Interviewer: The binder covers a short helix on the energy transducer TonB from Burkholderiales, together with the flanking loops and the end of the chain.

The target sequence is: MTIADAPAVAPDMEKPTHQTPPAAPQPPKVRKGIVPLVRVEPDYPPRAMAGNIEGSVIAHVTITPDGSVSAVSIVRSDPPKIFDQVAINALMRWKFSPGDADVIGEVALRFSLSE

The starting minibinder is: MKYIDALLDFIEKLDKKEGRRLAKRVSKSKSPNKQLFIIVNYLKKDVMKDAKSAKKFIKRAKKYYKKKYGSEYSEAAKTAIEYLEALAEELAKR

How do they meet?

Designer: Mainly through binder helices 3 and 5. All structures and binding outcomes here are inferred by computation, not observed.

Interviewer: The first trial combines P32A, L36Y and E89L. Binder P32 grazes target E41, L36 rests on target M49, and E89 forms a salt bridge with target R47. What happens?

Designer: Predicted binding is much weaker, with no reliable bound arrangement. Crowding at M49 or losing the charge pair could be responsible.

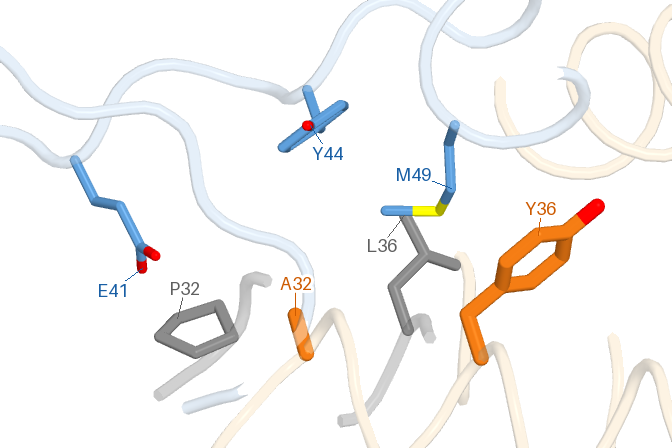
Binder replacements L36Y and P32A near target E41, Y44 and M49, with old side chains gray, new ones orange and target residues blue. Here and below, any dashes link polar atoms that lie close in one sampled model; the text follows the consensus of the predictions, so the two can differ.

Interviewer: Next come E82I and Y83F. E82 brushes target P46, while Y83 hydrogen-bonds to the target's Y44 backbone and lies against P46 and M49.

Designer: The modelled interaction gets weaker. I82 makes no lasting contact, F83 keeps only P46, and binder A86 loses P46. Phenylalanine lacks the hydroxyl that probably anchors this ring.

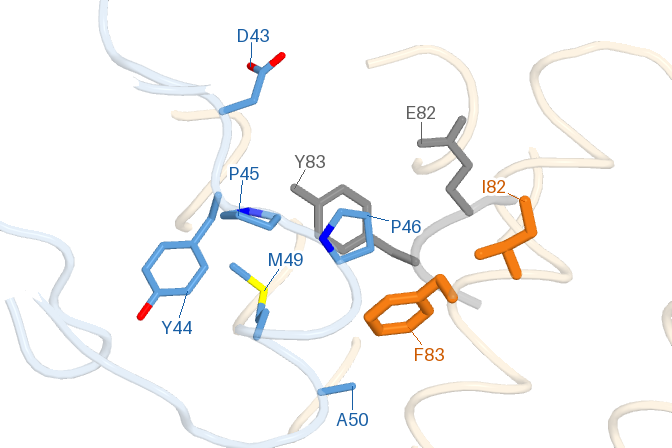
Y83F and E82I beside target Y44, P46 and M49.

Interviewer: What about L36R with E89Q, changing the leucine on target M49 and the partner of target R47?

Designer: The pair underperforms badly in silico, and no convincing complex emerges. Arginine brings charge to a greasy contact while glutamine removes it from a salt bridge, so either may hurt.

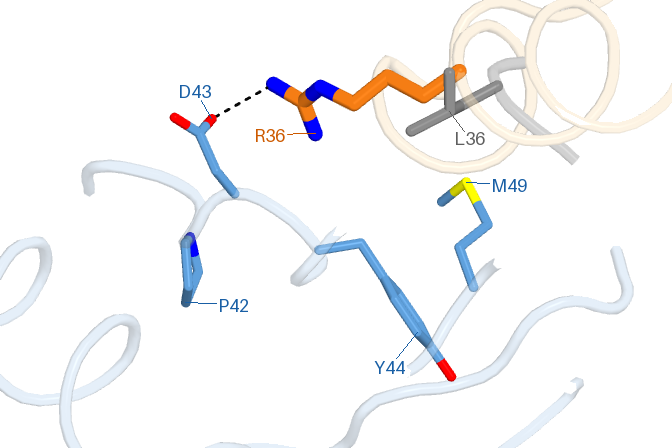
L36R near target Y44 and M49.

Interviewer: Now L36M, K44H and Y83F. L36 touches target M49, and K44 and Y83 hydrogen-bond to the target backbone at A50 and Y44 respectively.

Designer: Predicted binding falls sharply, and the binder's placement is uncertain. Disturbing the packing and backbone bonds together may be too much.

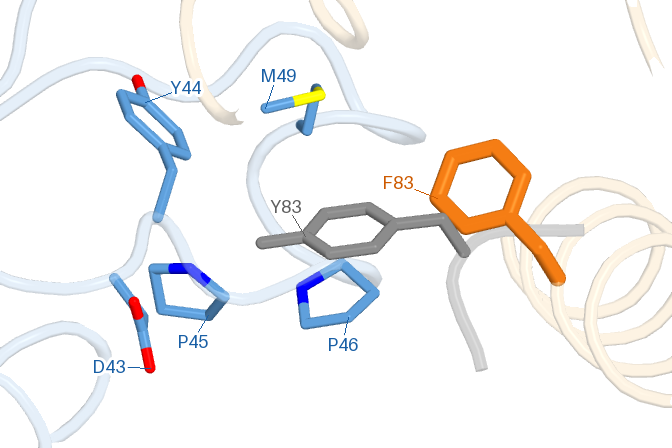
Y83F beside target Y44, P46 and M49.

Interviewer: And L87K with E90K? Both old residues sit against target A50, and E90 also meets G51.

Designer: The modelled interaction gets far weaker, without a dependable bound structure. Lysines may suit this small, uncharged surface poorly, especially near the target's positive R47.

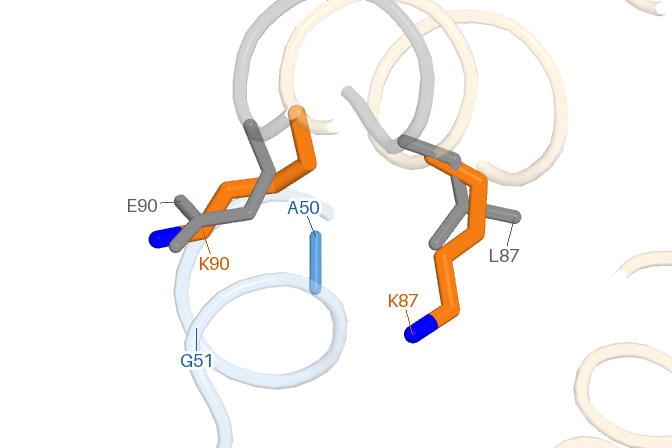
E90K and L87K by target A50 and G51.

Interviewer: Take F37Y and E90H. F37 lies on target M49 and L113, and E90 on A50 and G51.

Designer: Predicted binding is stronger, and both enter the baseline. Y37 keeps the same partners, H90 hydrogen-bonds to the A50 backbone, and binder K34 reaches target L113. Adding a polar bond while preserving aromatic packing may explain the gain.

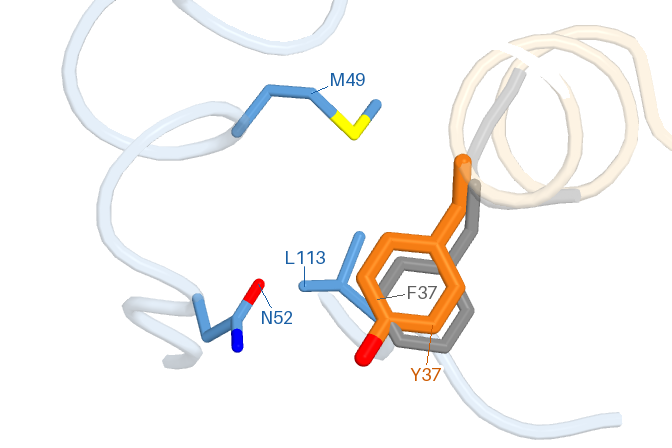
F37Y among target M49, N52 and L113.

Interviewer: Then N41K and L87Y. Binder N41 has no regular partner, and L87 now only skims target A50.

Designer: This design outperforms in silico and becomes the baseline. K41 forms a salt bridge with target E115, as does binder R25, and Y87 settles against A50. Binder Y37 adds target S114, though K34 leaves L113. Positive charge around the acidic chain end plausibly helps, as may the larger ring.

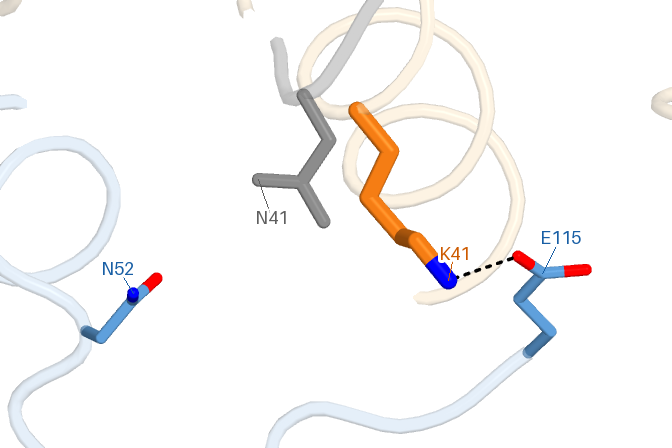
N41K near target N52 and E115.

Interviewer: How about S29R, V40M and R94Q? Of the old residues, only V40 holds a contact, with target M49.

Designer: The modelled interaction gets stronger, so all three are carried forward. R29 lies along target E115 and bonds to its backbone, M40 stays on M49, and Q94 remains unengaged. Binder K44 adds a bond to the M49 backbone. Arginine's reach may contribute, but its share is not isolated.

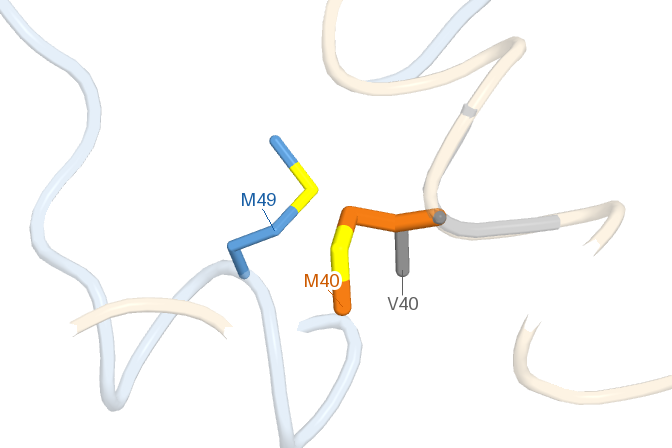
V40M against target M49.

Interviewer: The next trial pairs R29H with Y83F. R29 bonds to the target backbone at E115, and Y83 at Y44.

Designer: It underperforms in silico. H29 still touches E115, and F83 rests on Y44, P46 and M49, but neither makes its backbone bond. Packing alone apparently does not compensate.

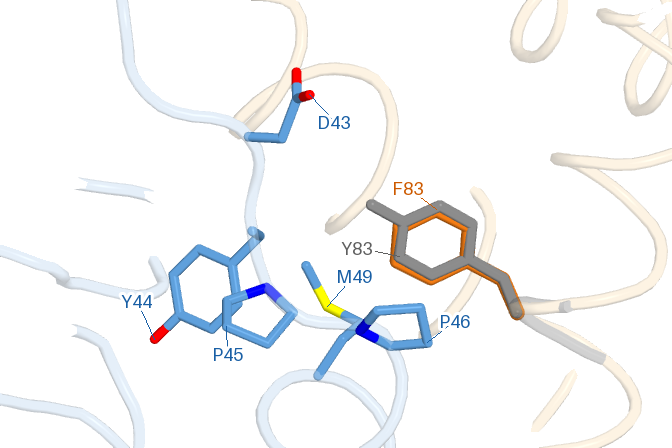
Y83F with target Y44, P46 and M49.

Interviewer: Consider K44I, A86I and Y87N. K44 bonds to target N52 and the M49 and A50 backbone, A86 touches P46 and R47, and Y87 covers A50.

Designer: Predicted binding is much weaker. I44 loses steady contact, while I86 and N87 keep their partners. Binder K34 and Y37 also lose some hold on the target's tail. Lost bonds, crowding at 86 or reduced cover at 87 could each contribute.

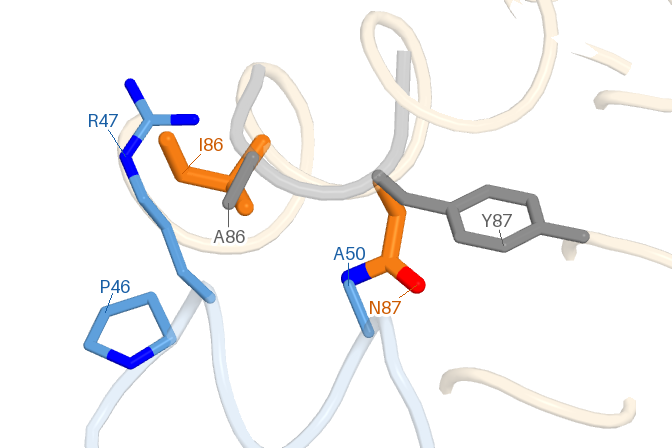
A86I and Y87N near target P46, R47 and A50.

Interviewer: What of Y37H and Y83W? Y37 spans target M49 and L113 through E115, and Y83 has its Y44 backbone bond and packing on P46 and M49.

Designer: The modelled interaction weakens greatly. H37 keeps just M49 and L113, and binder R25 and K34 release E115. W83 spreads across Y44, P45, P46 and M49 without the hydrogen bond. Each tyrosine's particular shape and hydroxyl may matter more than bulk.

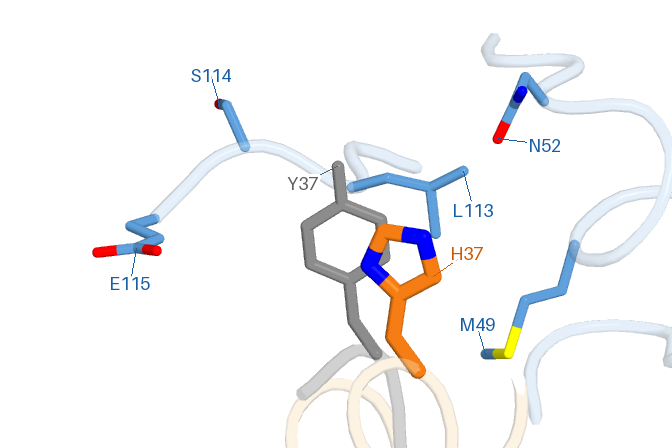
Y37H near target M49, L113, S114 and E115.

Interviewer: Next are K34Q and K44W. K34 leans on target E115, and K44 bonds around M49, A50 and N52.

Designer: Predicted binding is essentially unchanged, and the baseline stays. Q34 hydrogen-bonds to target S114, and W44 lies over M49 and A50. These contacts may offset the lost ones, so lysine's bonds seem replaceable.

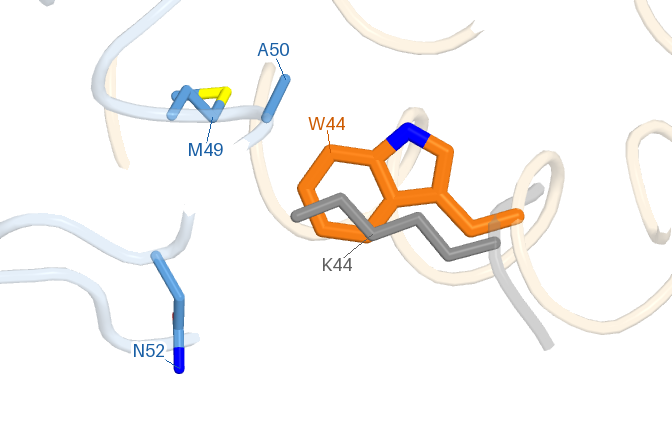
K44W beside target M49, A50 and N52.

Interviewer: And S31H with L36Y? S31 hydrogen-bonds to target E41, and L36 sits on M49.

Designer: They underperform severely in silico, leaving no trustworthy complex. Every design replacing L36 has done this, suggesting a tight fit for leucine, though other replacements always accompany it.

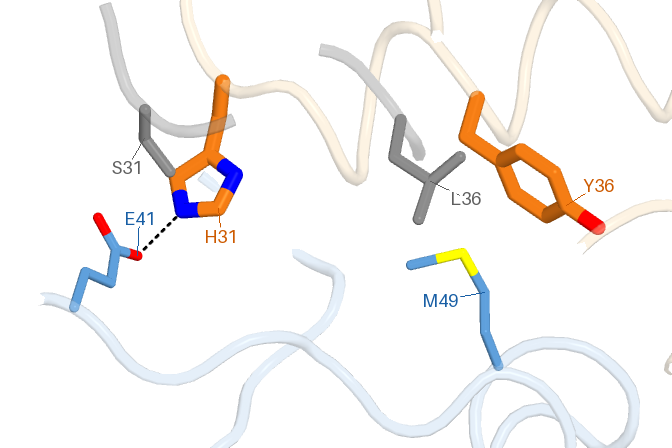
L36Y and S31H near target E41 and M49.

Interviewer: Now M40L and H90Y, where M40 contacts target M49, and H90 contacts A50 and G51.

Designer: Predicted binding is weaker. Both new residues keep those partners, so the local contacts do not explain it. Farther away, binder R25 and Y37 lose target E115, which may outweigh new bonds from binder K34 to the S112 and S114 backbone.

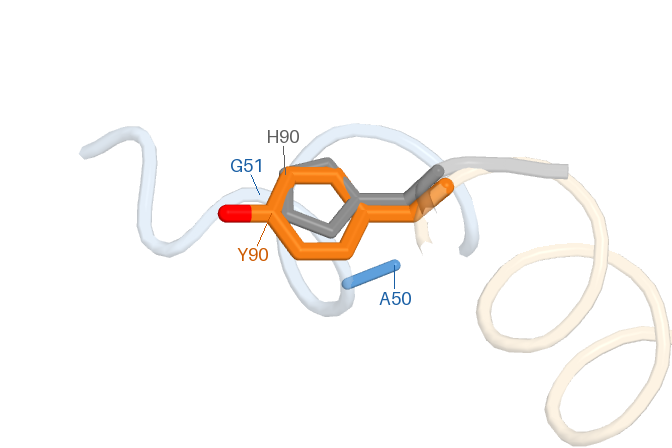
H90Y by target A50 and G51.

Interviewer: What follows from Y83F with A86M? Y83 engages target Y44, P46 and M49, and A86 sits against P46 and R47.

Designer: The modelled interaction gets far weaker. Both new side chains touch only P46, and binder K44 loses its M49 backbone bond. A long methionine may push helix 5 away, compounding the missing hydroxyl.

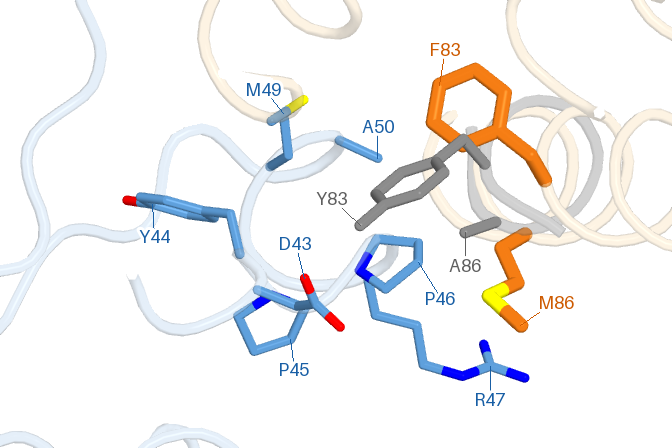
Y83F and A86M near target Y44, P46, R47 and M49.

Interviewer: Then P32H and Y83E, replacing the proline that grazes target E41 and the tyrosine on Y44, P46 and M49.

Designer: The combination underperforms in silico. H32 hydrogen-bonds to target E41 and D43, but E83 retains only P46, and binder K44 lets go of A50 and N52. Glutamate probably cannot supply the ring's packing, nor can it donate the backbone bond.

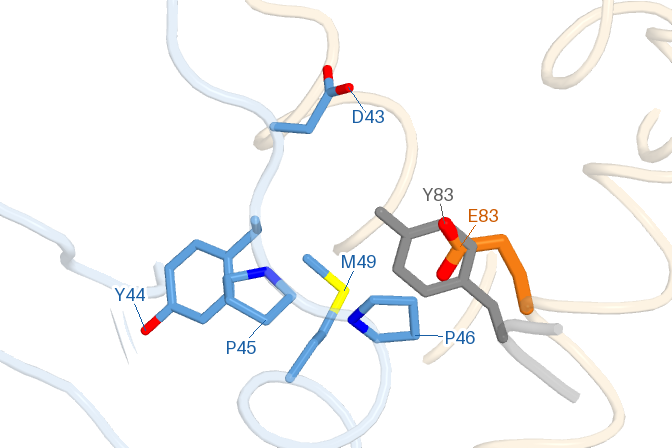
Y83E beside target Y44, P46 and M49.

Interviewer: Suppose P32H comes with H90S. P32 hardly reaches target E41, and H90 rests on A50 and G51.

Designer: The modelled interaction holds about level, so neither is adopted. H32 again bonds to E41 and D43, while S90 only brushes A50. A gain may balance a loss, or both may matter little.

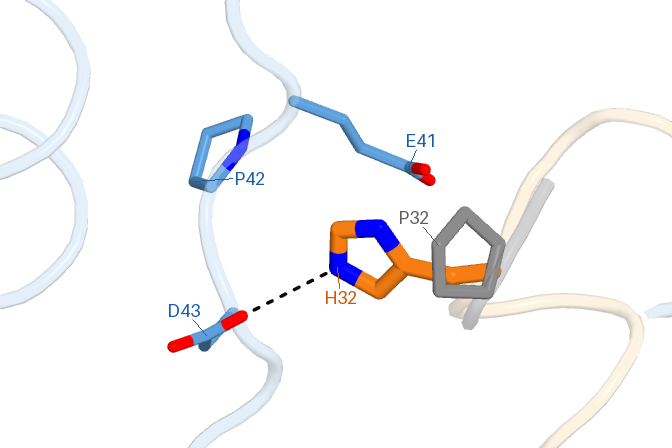
P32H near target E41, P42 and D43.

Interviewer: What about P32Y, K34H and Y37L? P32 skims target E41, K34 touches E115, and Y37 stretches from M49 to the tail.

Designer: Predicted binding is weaker. The Y32 backbone bonds to E41, but H34 merely grazes target S112, and L37 keeps only L113. Binder R25 and K41 lose their E115 salt bridges, suggesting a loosened hold on the tail.

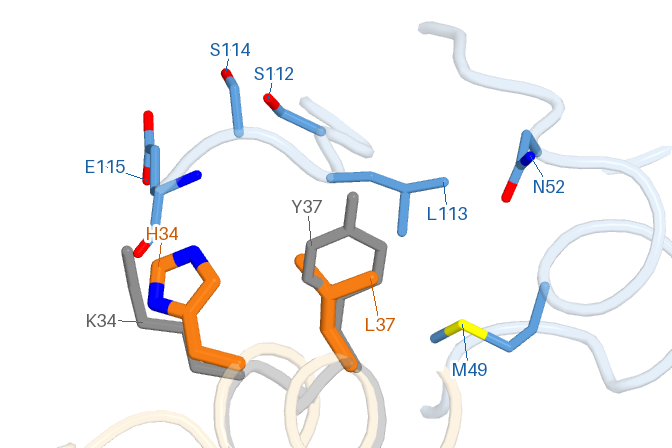
Y37L and K34H near target M49, S112, L113 and E115.

Interviewer: Which design comes out best overall?

Designer: The one carrying S29R, F37Y, V40M, N41K, L87Y, E90H and R94Q. Its predicted binding is far stronger than the start's, and its interface is modelled confidently.

Its sequence is: MKYIDALLDFIEKLDKKEGRRLAKRVSKRKSPNKQLYIIMKYLKKDVMKDAKSAKKFIKRAKKYYKKKYGSEYSEAAKTAIEYLEAYAEHLAKQ

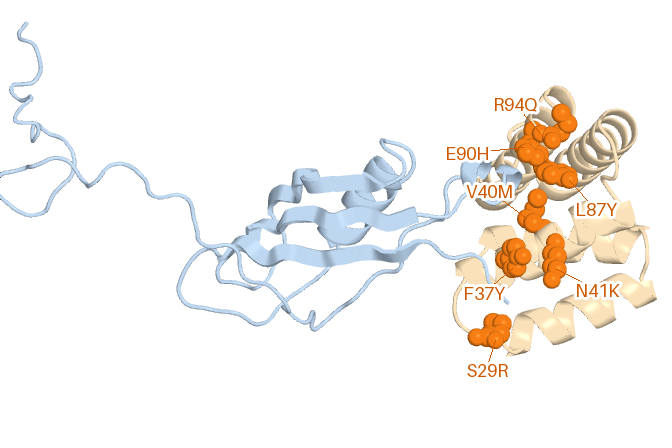
The final complex, with the target pale blue, the binder pale orange and side chains that differ from the start as orange spheres.

Interviewer: So what does this target want from a binder?

Designer: The predictions favor enclosing target M49 with nonpolar and aromatic side chains: binder L36, Y37, M40 and Y83. Y83 also bonds to the target's Y44 backbone, and Y37 extends to the tail. Around target E115, they favor long, positive residues, namely R25, R29 and K41.

Binder S31 and N33 supply hydrogen bonds to target E41, a small A86 fits against P46, and E89 pairs with R47. Y87 and H90 cover the A50 region, where binder position 44 appears to accept either lysine's bonds or tryptophan's packing.

The predictions argue against replacing L36 or Y83, shrinking Y37, enlarging A86, removing the charge at 89, or putting lysines at both 87 and 90. Since replacements always come in groups, each preference remains an inference.